Nanobody variants against the yeast sulfurtransferase TUM1

A tryptophan set in a helix is the most distinctive residue of the site examined here on TUM1, a sulfurtransferase from Saccharomyces cerevisiae. Variants of a 120-residue nanobody against this target were each made from, and compared with, the best design so far. All structures and binding effects were computed rather than measured, and they may be mistaken.

Target sequence: MPLFDLISPKAFVKLVASEKVHRIVPVDATWYLPSWKLDNKVDFLTKPRIPNSIFFDIDAISDKKSPYPHMFPTKKVFDDAMSNLGVQKDDILVVYDRVGNFSSPRCAWTLGVMGHPKVYLLNNFNQYREFKYPLDSSKVAAFSPYPKSHYESSESFQDKEIVDYEEMFQLVKSGELAKKFNAFDARSLGRFEGTEPEPRSDIPSGHIPGTQPLPYGSLLDPETKTYPEAGEAIHATLEKALKDFHCTLDPSKPTICSCGTGVSGVIIKTALELAGVPNVRLYDGSWTEWVLKSGPEWIAENRD

Starting nanobody: QVQLQESGGGLVQPGGSLRLSCAASGFTFSTYWMYWVRQAPEKGLEWVSTIASTGSQTYYKDSVKGRFTVSRDNAKNTLYLQMNSLKPEDAAQYYCAAGREDYWELALYRGQGTQVTVSS

Predicted starting complex, target first:
């Protein structure tokens, strides 16, 4: 059951031209790694955006009580944020980011898990700009052009979509993760193996025992950072990535994706779901939570 | 002070070969993703190839696949591009670039470039 649909820049422009009933609201969900030394809020306010965009702040729209970054937001945090952005339940949301299918899958997924009826993931803003489709180049002072609304999410699919730390730890401890699941890590191979540093200096590299490396870039076009959209191309891309990283994927097993902090793991989750892989969940706390809660005994390195 | 120094460009006939090098200093080369990008006079900056920090992952623009090979020697802090079966459309200023992730457009550092000229 898809929580959001992929939409090409061409199809999006056609949708804008043809939709006469529901408001179409583009959503800039740009998030940058700290090491990139870029400012997503400044970029939204000062750089060209899709006309009528709002800014969805992944850092701010997260569980405020958790010490870990980007944990899935509570209903209150989510509803307050959507209300402040002026979003209505019948809005058609079209999510993008300035990197290229980096953080926007996380946002589209969050909107879908919280039950927003119509969500698209733009595939992608880089191509939208390349095709020279309309942009608003004005400088703005607010993160939304809409008056505040009263947004109330009425359902949540968190139980079907999220693995928490306790479940993940029990699966690793019992050996069941390796035996009964397809478990993938979207981080780079060097971070997975322990040979490349994490972006945060206080977090060691390595991986969760029982996970397989499936770096998120392997499932996107290396030039455009787009998902393949044709059925054969979707399967060919996945098969090549699995072969290149020596991964197994048993379609009869449930699947768990993870990454550094729960953002890039949705990139590979989306690709797997496009390929028809059922029962794909995200370990939301990912590597950062795992390391800080579990300690060094539960860190694996290399693929031994 | 970060430096990226390209070399190995020159004049070659169509079908010929060149090997570009990029010597890096001033940063921990082995933790950076490296890119080759090029610029022809009538075009903007164009991505050519990416290689991951460990060398285990390589990617190529469709028009150069099978003709170009990117590699790196982390012990020597050097990036390479072997260019075979060169075509006139490959003529450009070639730059190496370095970044923390596989997004070449967000590269933190870029060299001065080396010229590749292909003429019949």
């Amino acid at each position: 059951m898809p929580l959001f649909d992929l939409i090409s820049p061409k199809a999006f422009v056609k949708l804008v031209a043809s939709e006469k009933v529901h408001r179409i609201v583009p959503v800039d969900a740009t998030w940058y790694l700290p090491s990139w030394k870029l400012d997503n809020k400044v970029d939204f306010l000062t750089k060209p955006r899709i006309p009528n965009s709002i800014f969805f702040d992944i850092d701010a729209i997260s569980d405020k009580k958790s010490p870990y970054p980007h944990m899935f937001p509570t209903k209150k945090v989510f509803d307050d944020a959507m209300s402040n952005l002026g979003v209505q339940k019948d809005d058609i949301l079209v999510v993008y980011d300035r990197v290229g299918n980096f953080s926007s899958p996380r946002c589209a997924w969050t909107l879908g898990v919280m039950g927003h009826p119509k969500v698209y993931l733009l595939n992608n803003f880089n191509q939208y700009r390349e095709f020279k489709y309309p942009l608003d180049s004005s400088k703005v002072a607010a993160f939304s052009p809409y008056p505040k609304s009263h947004y109330e999410s009425s359902e949540s699919f968190q139980d079907k979509e999220i693995v928490d730390y306790e479940e993940m730890f029990q699966l690793v401890k019992s050996g069941e993760l390796a035996k009964k699941f397809n478990a993938f890590d979207a981080r780079s191979l060097g971070r997975f193996e322990g040979t490349e540093p994490e972006p945060r200096s206080d977090i060691p590299s390595g991986h969760i025992p029982g996970t397989q490396p499936l770096p998120y870039g392997s499932l996107l076009d290396p030039e455009t950072k787009t998902y393949p959209e044709a059925g054969e191309a979707i399967h060919a891309t996945l098969e090549k990535a699995l072969k290149d990283f020596h991964c197994t994927l048993d379609p009869s097993k449930p699947t768990i994706c993870s990454c550094g902090t729960g953002v890039s793991g949705v990139i590979i989750k989306t690709a797997l779901e496009l390929a028809g892989v059922p029962n794909v969940r995200l370990y939301d706390g990912s590597w950062t939570e795992w390391v800080l809660k579990s300690g060094p005994e539960w860190i694996a390195e290399n693929r031994d | 002070q970060v430096q990226l120094q390209e070399s190995g460009g020159g004049l070659v006939q169509p079908g010929g070969s060149l090997r570009l090098s990029c010597a890096a200093s001033g940063f921990t080369f082995s933790t950076y993703w490296m890119y080759w990008v090029r610029q022809a006079p009538e075009k903007g900056l164009e991505w050519v190839s990416t290689i991951a920090s460990t060398g285990s992952q390589t990617y190529y623009k469709d028009s150069v696949k099978g003709r170009f090979t990117v590699s790196r020697d982390n012990a020597k802090n050097t990036l390479y591009l072997q260019m075979n079966s060169l075509k006139p459309e490959d003529a450009a200023q070639y730059y190496c670039a370095a970044g923390r992730e596989d997004y070449w457009e967000l590269a933190l550092y870029r060299g001065q470039g080396t010229q590749v000229t292909v003429s019949s």

Residues were numbered sequentially along each chain, not by an antibody scheme. The starting nanobody could not be placed reliably on the target.

Our model suggested that tyrosine in place of Glu101 and methionine in place of Leu106, both in the binder's CDR3, together hindered recognition of the target. Neither design had a dependable pose, so contacts could not explain the result.

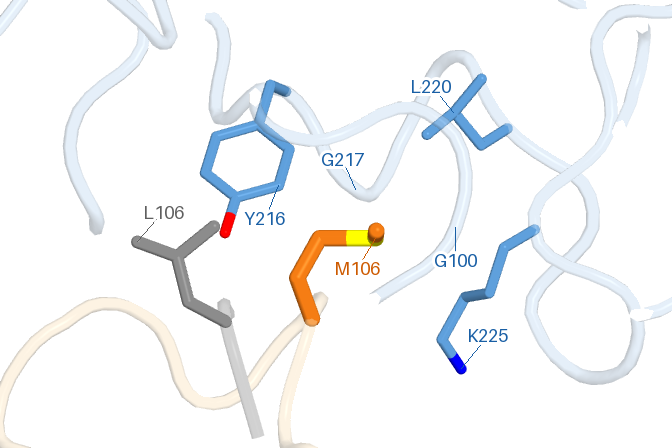
Methionine in place of Leu106 near target Tyr216 and Lys225, with the earlier binder overlaid on the new pose (old side chain gray, new orange, target residues blue). Throughout, dashed lines are the polar contacts of just the one model drawn; a bond that most other predictions lack is treated as absent in the text.

With methionine in place of Leu108 in CDR3, the binder was predicted to bind less tightly. Its placement remained uncertain, leaving the cause unknown.

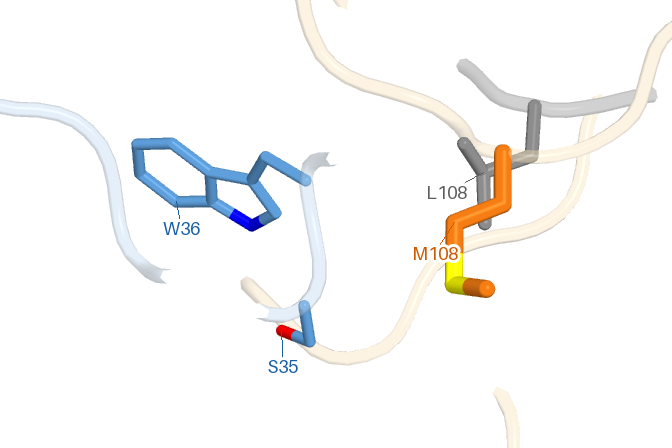
Methionine in place of Leu108, with target Ser35 and Trp36.

For phenylalanine in place of Arg100 plus glutamate in place of Leu108, both in CDR3, the computed effect on binding was highly favorable. A defined pose emerged, in which Phe100 lay against target Ser35 and Trp36 and made a backbone hydrogen bond to Trp36, while Glu108 formed a salt bridge with target Lys37. An aromatic ring and an acid plausibly suited this tryptophan and lysine, although their contributions could not be separated. Both mutations were carried forward.

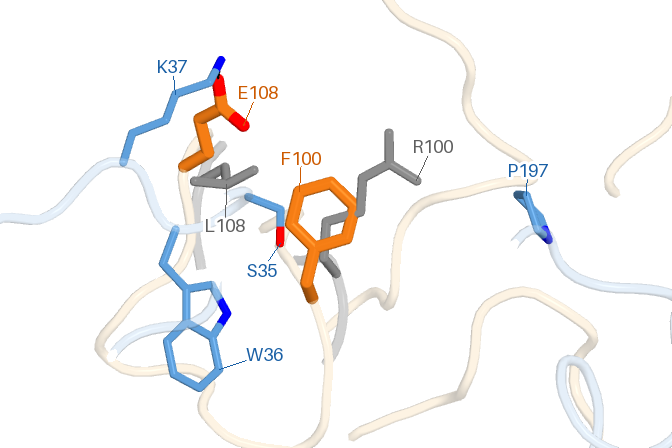
Phenylalanine in place of Arg100 and glutamate in place of Leu108, with target Ser35, Trp36 and Lys37.

Set against the best design so far, the variant with phenylalanine in place of Trp33 in CDR1 bound far more weakly in the prediction. Trp33 had hydrogen-bonded to target Glu196. Phenylalanine lacks the ring NH needed for that bond, which may be why the pose became unreliable.

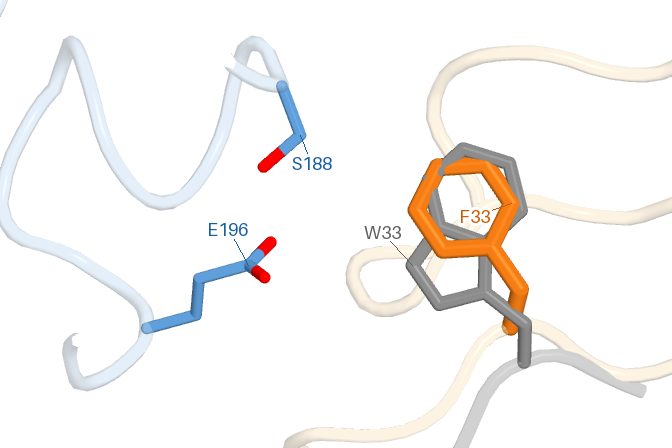
Phenylalanine in place of Trp33, with target Ser188 and Glu196.

As a result of threonine in place of Ser53 in CDR2, much predicted affinity was lost. Ser53 had also hydrogen-bonded to target Glu196, and the variant had no settled placement. Threonine retains a hydroxyl, so its extra methyl group may have crowded or misdirected the bond.

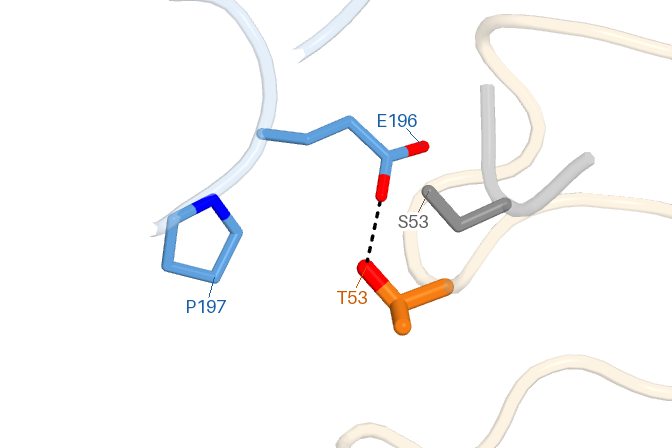
Threonine in place of Ser53, with target Glu196 and Pro197.

Carrying asparagine in place of Leu106, the binder was expected to bind far worse than the best design so far. The leucine had rested against target Trp36, Leu38 and Val99, whereas the variant lacked a clear pose. A polar amide was probably a poor match for this hydrophobic patch.

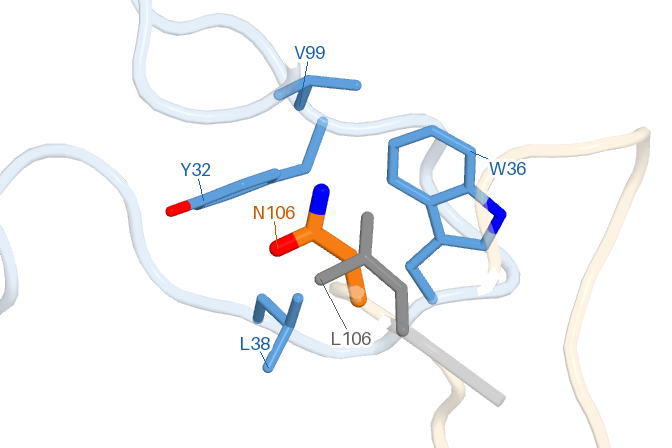
Asparagine in place of Leu106, with target Trp36, Leu38 and Val99.

The model suggested that methionine in place of Trp104 in CDR3 severely hindered recognition. The pose became uncertain even though Trp104 had made no consistent contact with the target. Contacts therefore gave no explanation, though the ring may have supported the loop's shape.

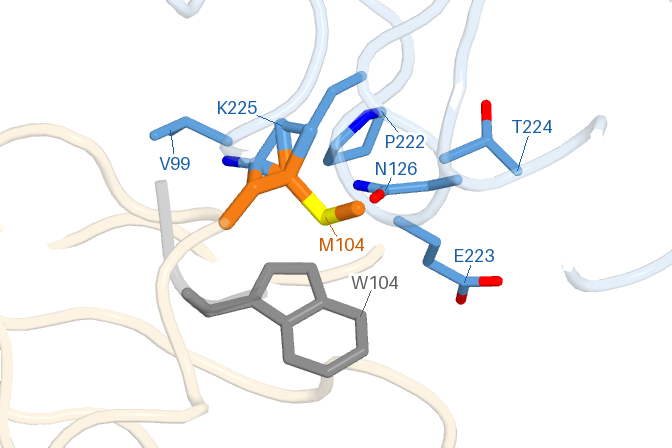
Methionine in place of Trp104 near target Val99 and Glu223, with the earlier binder overlaid on the new pose.

With glutamate in place of Gln57 in CDR2, the binder was predicted to bind much more tightly. Glutamate preserved the glutamine's hydrogen bond to the backbone of target Leu189 and its contacts with Pro215 and Phe245, and added packing against Ser188 and Leu189. This closer fit seemingly outweighed a new approach between two like charges, binder Glu101 and target Glu196. The mutation was kept.

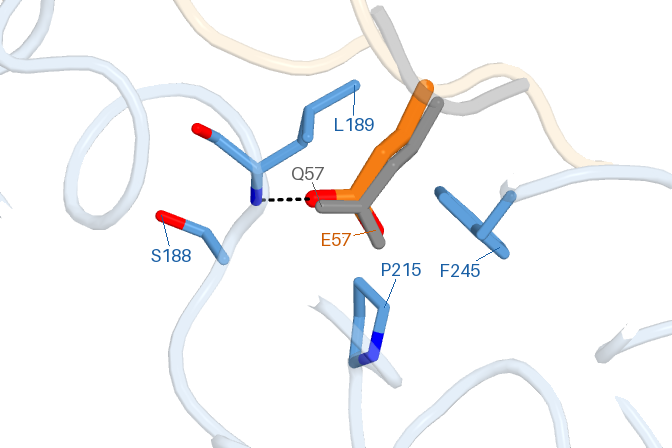
Glutamate in place of Gln57, with target Ser188, Leu189, Pro215 and Phe245.

For tyrosine in place of Glu108, the modelled effect on binding was strongly unfavorable. Tyrosine leaned on target Trp36 and Lys37 and hydrogen-bonded to the backbone from Ser35 to Lys37, but the salt bridge to Lys37 was gone. Binder Trp33 and Glu57 also lost their packing against target Ser188 and Leu189, respectively. Charge pairing may thus have mattered more here than added surface.

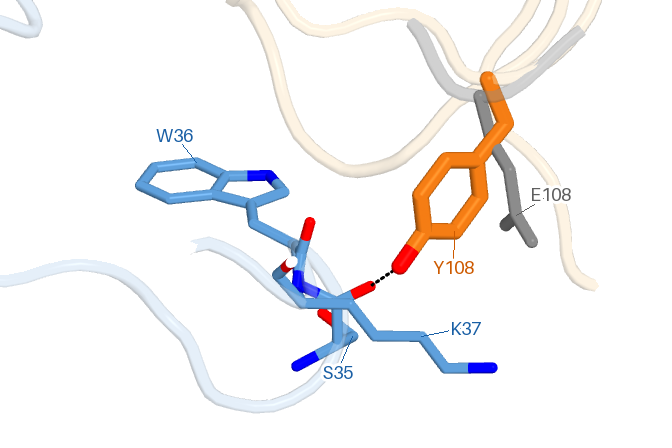
Tyrosine in place of Glu108, with target Ser35, Trp36 and Lys37.

The variant with tyrosine in place of Phe100 and the best design so far were predicted to bind about equally. Both residues met target Ser35 and Trp36 and made the same backbone hydrogen bond, suggesting that the hydroxyl added little. Phenylalanine was retained.

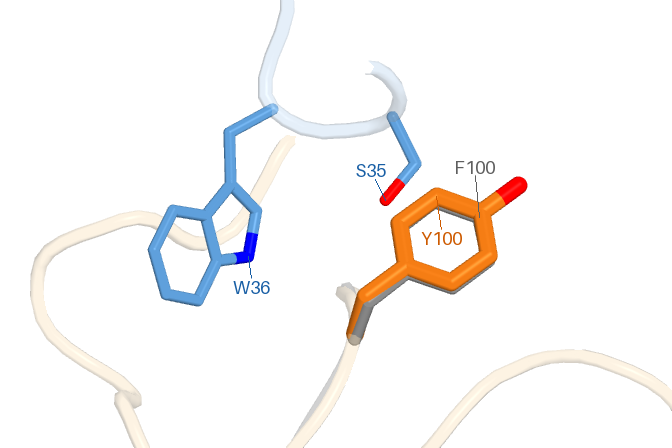
Tyrosine in place of Phe100, with target Ser35 and Trp36.

As a result of glutamine in place of Glu105 in CDR3, predicted affinity was gained. The glutamate had only grazed target Asn126, whereas glutamine hydrogen-bonded to the backbone of target Glu223. Binder Trp104 now also lay against Glu223 and bonded to its backbone. A neutral amide that can donate a hydrogen bond probably approached this acidic spot more easily. The mutation was carried forward.

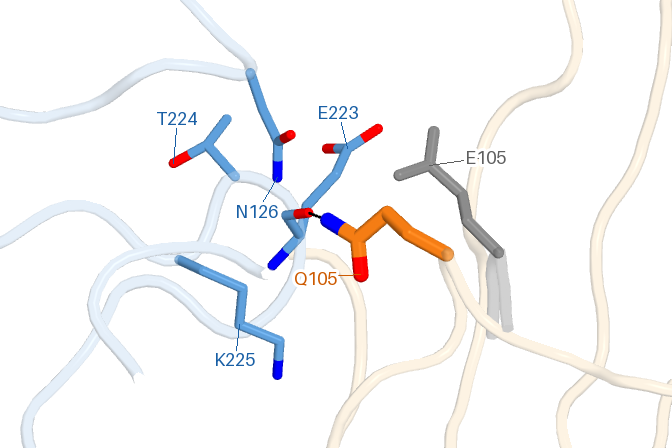
Glutamine in place of Glu105, with target Asn126 and Glu223.

Carrying glutamine in place of Glu101, the binder was expected to bind worse than the best design so far. The glutamate had packed against target Leu33 and Trp36, formed a salt bridge with Arg191 and hydrogen-bonded to Tyr216. Glutamine merely brushed these residues. Despite a few new contacts elsewhere, the hydrogen bonds from binder Trp33 to target Glu196 and from binder Gln105 to target Glu223 also disappeared. Pairing with Arg191 was apparently worth any repulsion from nearby Glu196.

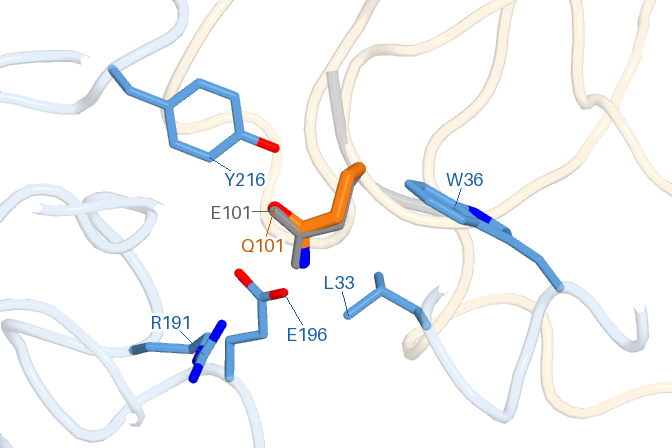
Glutamine in place of Glu101, with target Leu33, Trp36, Arg191, Glu196 and Tyr216.

Our model suggested that serine in place of Glu57, combined with tryptophan in place of Leu106, greatly hindered recognition. The short serine held none of the glutamate's contacts around target Leu189. The tryptophan still touched target Leu38 and Val99, reached Tyr32 and Arg98, and bonded to the backbone of Arg98 and Val99, but no longer met Trp36. Target Glu196 exchanged its hydrogen bond with binder Trp33 for bonds with Thr54 and Ser56. The loss could not be assigned to either mutation alone.

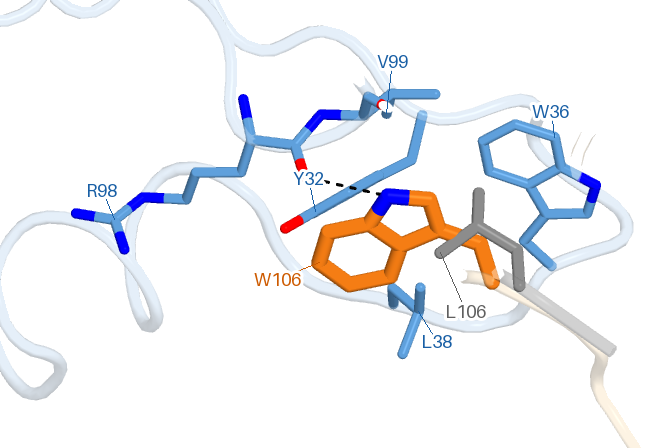
Tryptophan in place of Leu106, with target Tyr32, Trp36, Leu38, Arg98 and Val99.

With asparagine in place of Ser53, the binder was predicted to bind much less tightly. Asparagine maintained the hydrogen bond to target Glu196 and added packing against it. However, binder Trp33 lost its contacts with target Ser188 and Glu196, and binder Thr54 came away from target Thr195. As with threonine, a side chain larger than serine seemed to fit poorly.

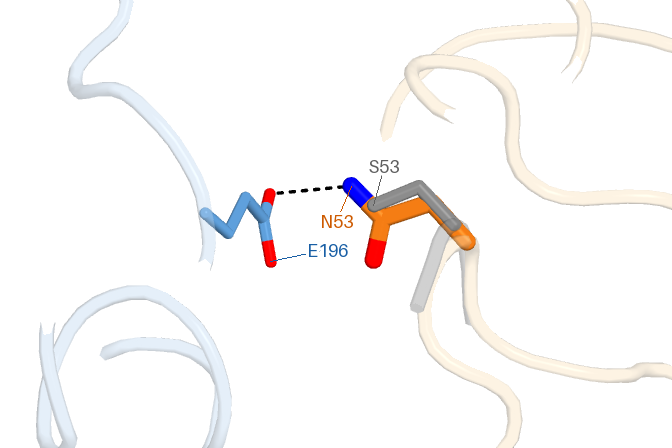
Asparagine in place of Ser53, with target Glu196.

The best design overall carried glutamate in place of Gln57, phenylalanine in place of Arg100, glutamine in place of Glu105 and glutamate in place of Leu108. It was predicted to bind far better than the starting nanobody, through a confidently modelled interface.

Final nanobody: QVQLQESGGGLVQPGGSLRLSCAASGFTFSTYWMYWVRQAPEKGLEWVSTIASTGSETYYKDSVKGRFTVSRDNAKNTLYLQMNSLKPEDAAQYYCAAGFEDYWQLAEYRGQGTQVTVSS

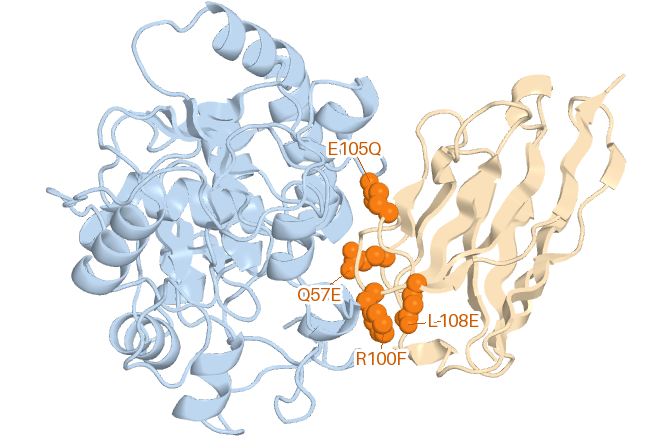
The whole final complex, with the target pale blue, the binder pale orange and the side chains that differ from the start as orange spheres.

In the binder's CDR3, the predictions favored phenylalanine or tyrosine at position 100 and leucine at 106, both against target Trp36. They favored glutamate at 101 opposite target Arg191, and tryptophan at 104 and neutral glutamine at 105 beside target Glu223. Glutamate was also preferred at 108, although its salt bridge to target Lys37 was not among the final contacts. Binder Asp102 and Tyr103 were never varied, but the first paired with target Lys225 and the second packed broadly, including against Trp36, Phe102 and Tyr216. Framework Trp47 and Lys61, likewise unvaried, met target Glu223.

In CDR1 and CDR2, the predictions favored tryptophan at 33 and a small serine at 53 as hydrogen-bond donors to target Glu196, and glutamate at 57 against target Leu189. They disfavored enlarging position 53, removing the donor at 33 or the ring at 104, placing a polar amide at 106, and giving up the negative charge at 101 or 108.